Substitutions in a minibinder against an ACT domain-containing protein

The target is an ACT domain-containing protein from Pseudomonadaceae.

Target sequence: MLSLPTAPASRADHWHPRTAQLQACDMQFAIVAEAEADILGRLLAFFAQLQLVPHWLEVNRLGDDLLVQLRQPGLTPHRAEVIAQKMRSLVSVSSVELAHSPVP

Starting binder sequence: SEEERRRRIREVKREGYRYLFRMNRAQSDEELDEIFEGMVRFMEENPKGDAELEEVAARLVGMRKEIYARRQ

Predicted starting complex, target first:
Amino acid sequence: MLSLPTAPASRADHWHPRTAQLQACDMQFAIVAEAEADILGRLLAFFAQLQLVPHWLEVNRLGDDLLVQLRQPGLTPHRAEVIAQKMRSLVSVSSVELAHSPVP
Amino acid sequence: SEEERRRRIREVKREGYRYLFRMNRAQSDEELDEIFEGMVRFMEENPKGDAELEEVAARLVGMRKEIYARRQ
Repeated sequence: MLSLPTAPASRADHWHPRTAQLQACDMQFAIVAEAEADILGRLLAFFAQLQLVPHWLEVNRLGDDLLVQLRQPGLTPHRAEVIAQKMRSLVSVSSVELAHSPVP
Repeated sequence: SEEERRRRIREVKREGYRYLFRMNRAQSDEELDEIFEGMVRFMEENPKGDAELEEVAARLVGMRKEIYARRQ
């Protein structure tokens, strides 16, 4: 969240040059799923289908649960939510939470 | 009932998992200290003796130890 720049005035004046809204954020996914053999591959396929590769991935197995965390640059928050909704439609996925990191 | 007990266990496990996620997202020692304090209360307030919840608690304690080791 930025402090108040003087830039926002009217719709016509601002919406053209807002390339930061078009720029990817570093989106973090936190996923809880059943620990099934193919679930990790299915989760990662959503990114591969978009020609994206997560920059960081951590997988923890706790009993019958698989905890998957990843960071994916190149996504707007809206696109990340679309992916998260697809993940949530998988029967083995219990939850998907999104957060976004500050751009370095 | 057994159904209610299992639902409660699942809810507590999910809360524990969120502490793991928050530890990975933390960007300062102050944020980590707040997470650790909440984590201690979480472990104190939940039933002991349940194997699944003890596994979650052990992972939380283990990750905290790993974080402290990196910061020395």

Every structure and every effect on binding described here is a computed prediction, not a measurement.

Problem: What does E55W, in helix 3 of the binder, do to predicted binding?

Solution: Predicted binding is reduced. The glutamate rests against target L62 and hydrogen-bonds to the backbone of target G63, whereas tryptophan keeps only the L62 contact. The salt bridge from binder K13 to target D65 also disappears, so lost polar contacts may explain the cost. The starting design remains the parent sequence, the best so far, on which the next candidate is built.

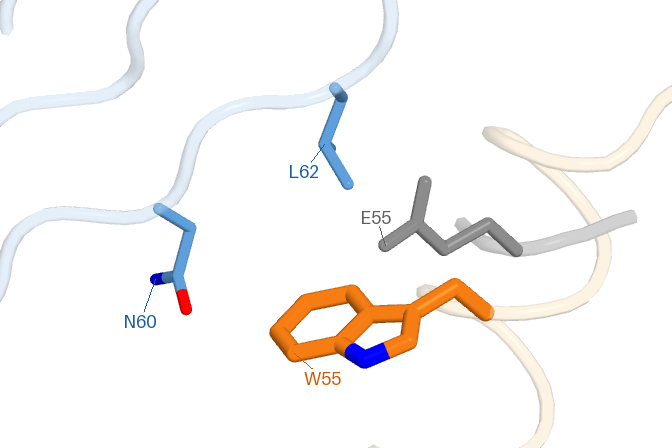
E55W with the old binder laid onto the new pose, showing the old side chain in gray, the new one in orange, and target N60 and L62 in blue. Throughout, dashed lines are the polar contacts of just the one model drawn; the text goes by what most predictions agree on, which may be fewer bonds.

Problem: How does a candidate with K13I, in helix 1, fare?

Solution: It is a far poorer predicted binder. Lysine forms a salt bridge with target D65, and with isoleucine the binder cannot be placed reliably. That charge pair probably helps to position the helix.

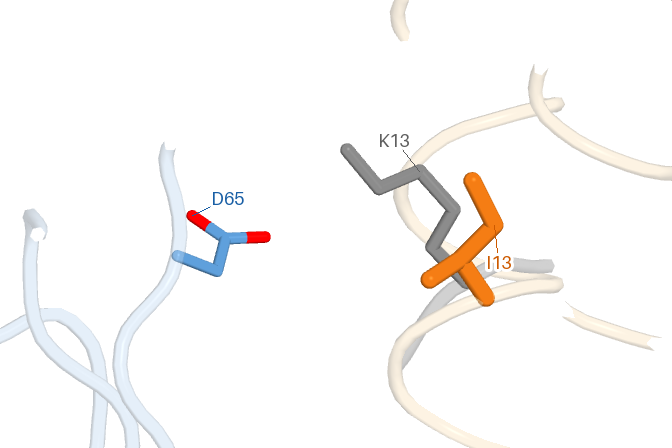
K13I beside target D65, with the candidate laid onto the parent's pose.

Problem: What follows when N24A shortens a side chain in helix 1?

Solution: The predicted effect is negative. Asparagine lies against target W56 and Q69 and hydrogen-bonds to Q69, with a backbone hydrogen bond to target R71 as well. Alanine only grazes Q69, and presumably lacks the reach and polarity this spot favors.

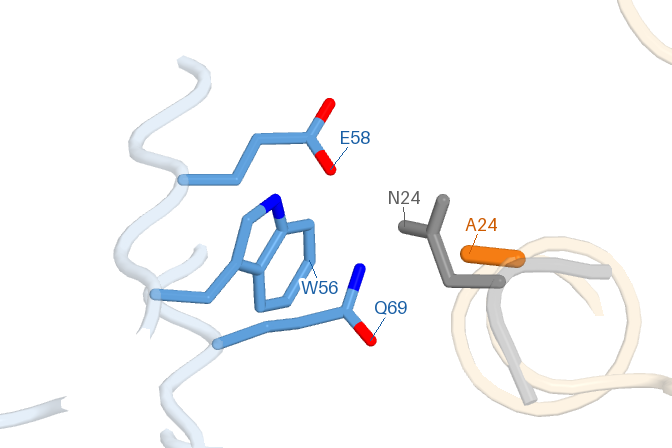
N24A with target W56, E58 and Q69.

Problem: Does Q27V, in a binder loop, change the prediction?

Solution: Predicted binding is essentially unchanged. Glutamine leans on target P102, while valine makes no lasting contact, which suggests that this interaction contributes little. The parent sequence keeps Q27.

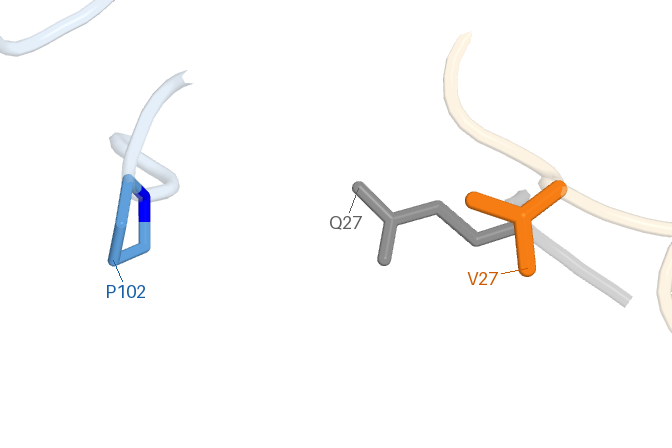
Q27V with target P102.

Problem: What is expected of R25T, back in helix 1?

Solution: This candidate is expected to be a much weaker binder. Arginine lies against target Q28 and A99, and threonine leaves the binding arrangement uncertain. A short, branched side chain may fail to reach those residues, and it is also less favorable in a helix.

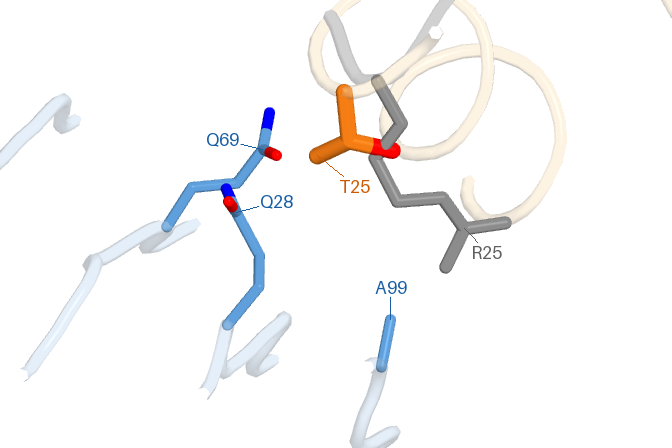
R25T with target Q28, Q69 and A99.

Problem: Y17N exchanges an aromatic ring in helix 1 for an amide. What is the result?

Solution: The substitution is predicted to be severely damaging. Tyrosine fits against target V32, L62, D65 and L67 and hydrogen-bonds to D65. No dependable complex emerges with asparagine, which can form hydrogen bonds but probably cannot cover this largely hydrophobic patch.

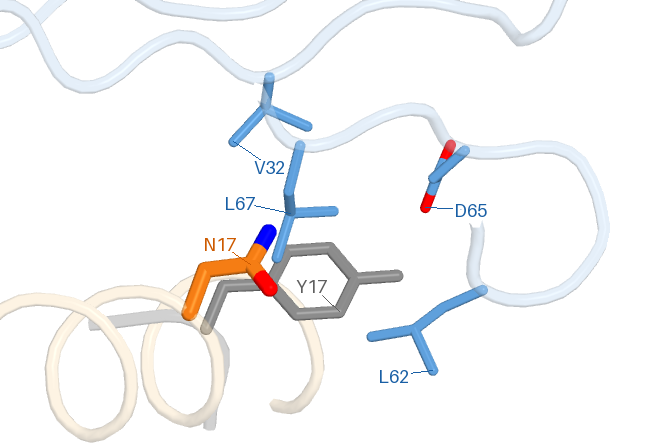
Y17N with target V32, L62, D65 and L67, the candidate laid onto the parent's pose.

Problem: How does R14L, also in helix 1, compare with the parent sequence?

Solution: It is a better predicted binder. Arginine only brushes target S94, whereas leucine settles against target V32, a plausible hydrophobic match. Binder R10 also gains a salt bridge with target D65 and a hydrogen bond to S94, and binder R18 packs against target E97, although binder N24 loses touch with target W56. R14L is carried forward.

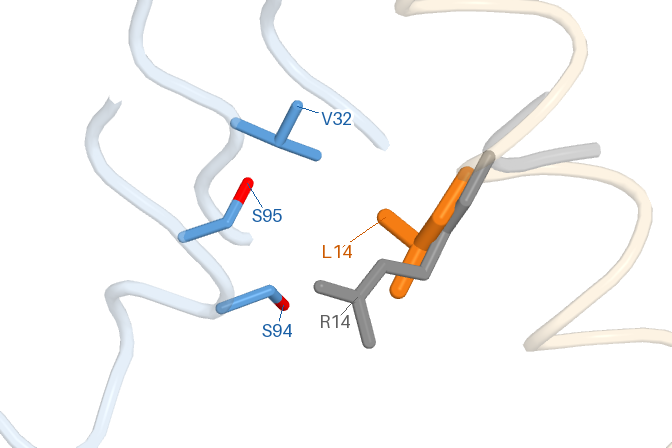
R14L with target V32, S94 and S95.

Problem: With L14 in place, what does F21V do in helix 1?

Solution: Predicted binding is sharply reduced. Phenylalanine spans A30, V32, L67 and Q69 on the target's strands, and the valine candidate has no trustworthy placement. Both side chains are hydrophobic, so the size and shape of the ring seem to matter.

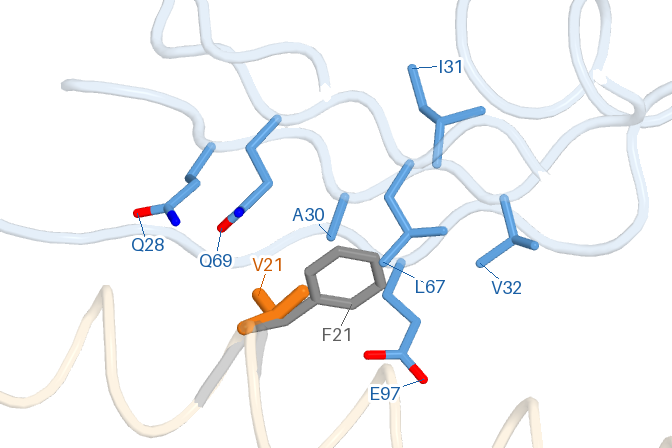
F21V with target residues including A30, V32, L67 and Q69, the candidate laid onto the parent's pose.

Problem: What happens when L20H puts a polar ring at the neighboring position?

Solution: The predicted effect is positive. Leucine only skims target L62 and L67, while histidine sits against target N60 and L67, and binder F21 gains a backbone hydrogen bond to target Q69. Histidine may better suit a spot where polar and hydrophobic residues meet. L20H joins R14L in the parent sequence.

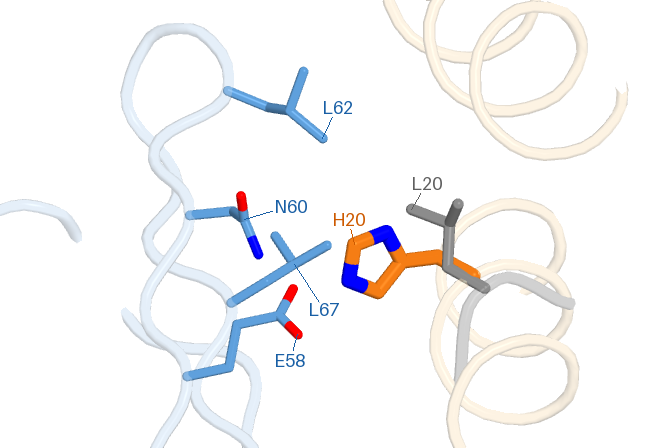
L20H with target E58, N60, L62 and L67.

Problem: What does the prediction make of R10M, earlier in helix 1?

Solution: The candidate is a much poorer predicted binder. Arginine's salt bridge with target D65 and hydrogen bond to target S94 give way to glancing contacts with those residues and target V32. Binder L60 and M63 gain packing, but binder H20, F21 and N24 lose contacts. The added packing apparently cannot replace the polar interactions.

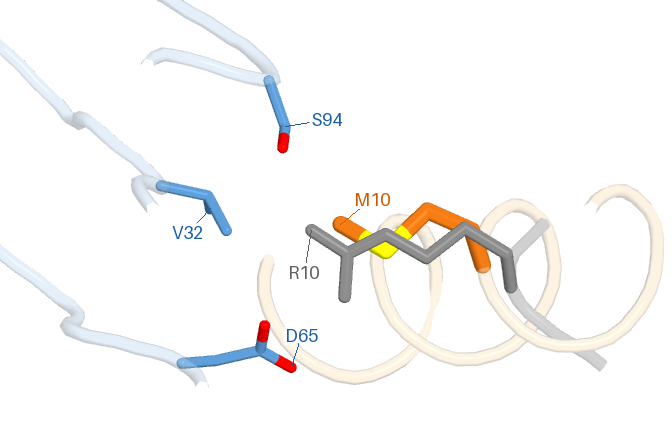
R10M with target V32, D65 and S94.

Problem: How does R64F, in helix 3, affect the design?

Solution: Predicted binding is improved. Neither side chain has a persistent contact with the target, so direct contacts do not explain the result. Elsewhere, binder H20 trades packing against target L67 for hydrogen bonds to target E58 and Q69, binder L60 replaces binder E55 against target L62, and binder F21 loses its backbone hydrogen bond. The benefit may be indirect. The parent sequence now also carries R64F.

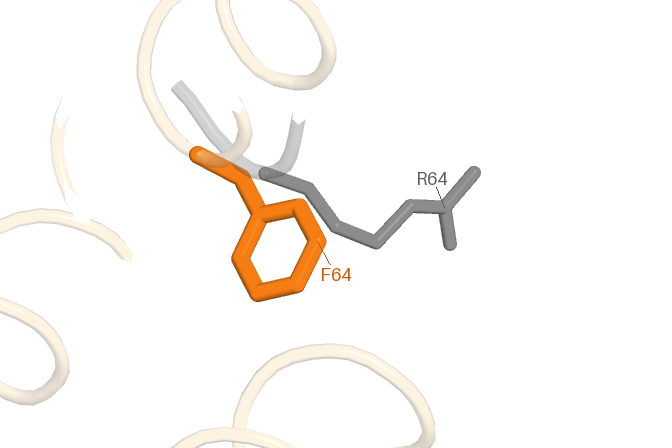
R64F with the old binder laid onto the new pose and no target residue close enough to draw.

Problem: What comes of placing a large aromatic side chain in helix 1 with N24W?

Solution: The predicted effect is strongly negative. Tryptophan lies against target W56, E58 and Q69 and keeps the backbone bond to target R71, but asparagine's hydrogen bonds to E58 and Q69 are gone. Binder H20 also loses its bond to E58, and binder Y17 its contact with target L62. Together with N24A, this suggests that the position favors a compact hydrogen-bonding group.

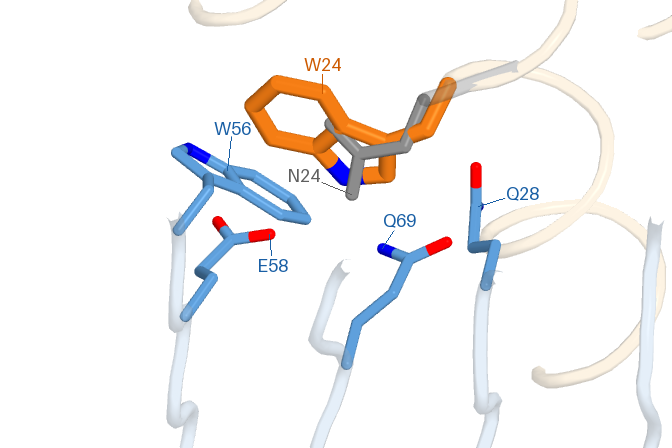
N24W with target Q28, W56, E58 and Q69.

Problem: Where does V56F, in helix 3, leave predicted binding?

Solution: It is greatly reduced. Valine makes only slight contact with target L62, and phenylalanine finds no steady partner on the target. Binder Y17 and L60 both come away from L62, and binder K13 loses its salt bridge with target D65. The larger ring may disturb how the binder's helices sit together.

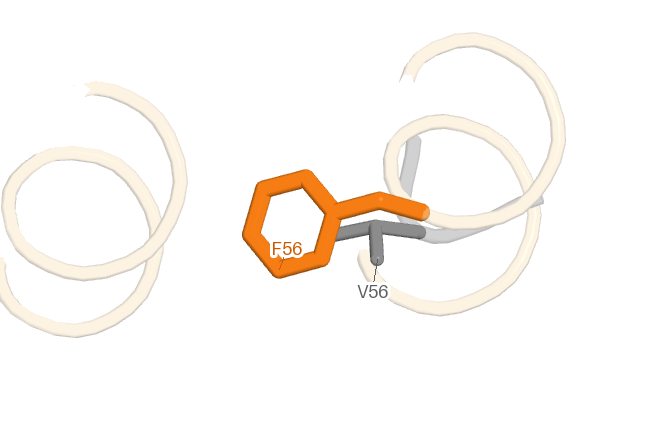
V56F with the old binder laid onto the new pose and no target residue near enough to show.

Problem: Is the prediction any different with M63Q, further along helix 3?

Solution: This candidate is expected to be a far weaker binder. Methionine rests on target N60 and L62, while glutamine holds neither. Binder H20 loses its hydrogen bonds and binder L60 leaves L62, although some earlier contacts return. The amide is probably too polar to replace methionine against the target's leucine.

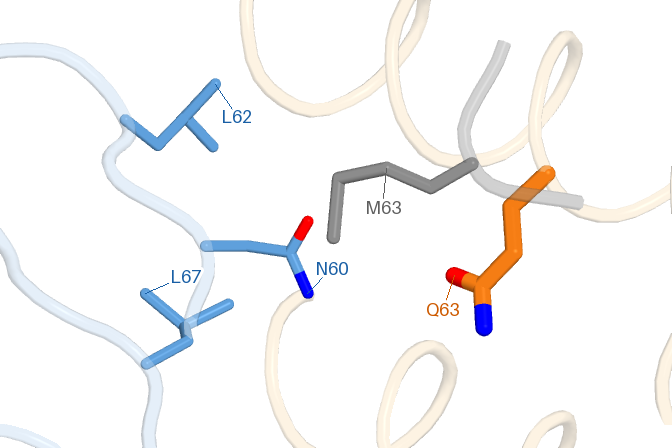
M63Q with target N60, L62 and L67.

Problem: K65L removes a charge from helix 3. How does this candidate compare?

Solution: The substitution is predicted to be tolerated, with no clear gain. Neither residue engages the target consistently, and the loss of contact between binder L60 and target L62 has little apparent cost. The parent sequence keeps K65.

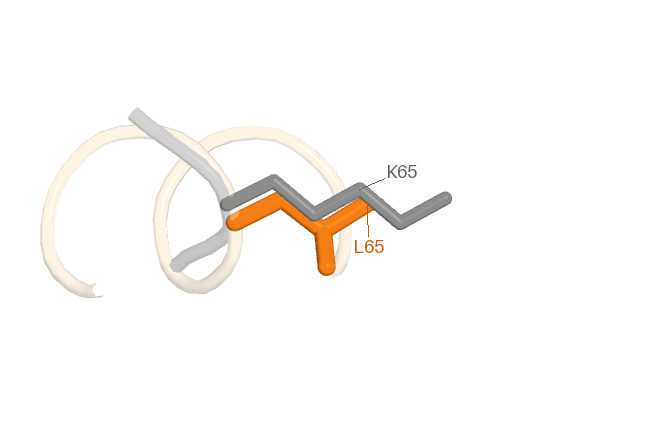
K65L, with no target residue close enough to draw.

Problem: What is the effect of L60Y in the same helix?

Solution: It is predicted to be highly damaging. Leucine nestles against target L62, and with tyrosine the binder's position becomes uncertain. Since K65L loses that contact at little cost, the likelier trouble is accommodating tyrosine's bulk or hydroxyl group.

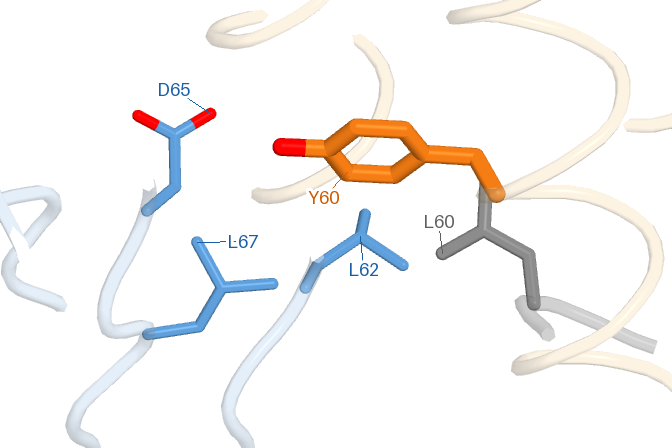
L60Y with target L62, D65 and L67.

Problem: How does the design respond to D50S, in a binder loop?

Solution: Predicted binding stays about the same. Neither aspartate nor serine maintains contact with the target, which fits a position outside the interface. The substitution is not carried forward.

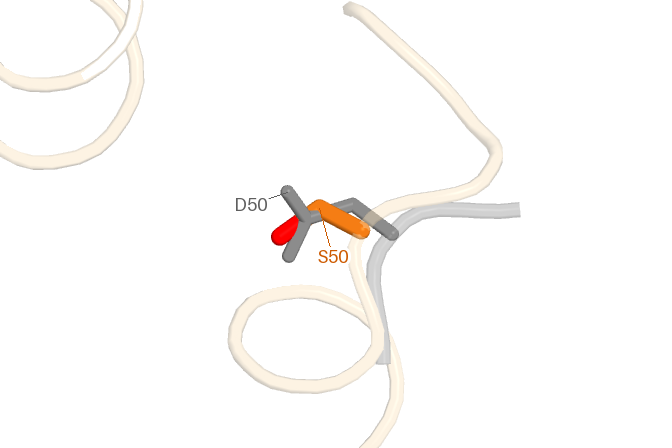
D50S, with no target residue near enough to show.

The best design overall carries R14L, L20H and R64F. It is a far better predicted binder than the starting design, and its interface is modelled with confidence.

Final binder sequence: SEEERRRRIREVKLEGYRYHFRMNRAQSDEELDEIFEGMVRFMEENPKGDAELEEVAARLVGMFKEIYARRQ

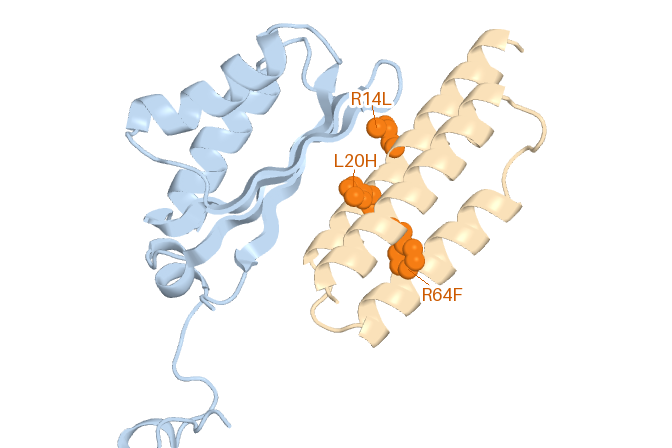
The whole final complex, with the target in pale blue, the binder in pale orange and the side chains that differ from the start as orange spheres.

What, then, does this target want from a binder? The predictions favor a helix that lays aromatic rings, binder Y17 and F21, across the target's strands around V32 and L67, with a hydrophobic residue such as binder L14 alongside. Around that center they favor long, basic side chains: binder R10 and K13 pair with target D65, and binder R25 reaches target Q28 and A99. Binder R18 and R70 also form salt bridges, with target E97 and E58 respectively, though neither is tested by substitution. At binder positions 20 and 24, histidine and asparagine suit hydrogen bonding to target E58 and Q69.

In helix 3, the predictions favor nonaromatic hydrophobic residues, binder V56, L60 and M63, near target L62, and phenylalanine over arginine at position 64 for reasons that remain unclear. They argue against shrinking the central rings, removing the charges that face target D65, making binder position 63 polar, or putting large aromatic side chains at binder positions 24, 55, 56 and 60.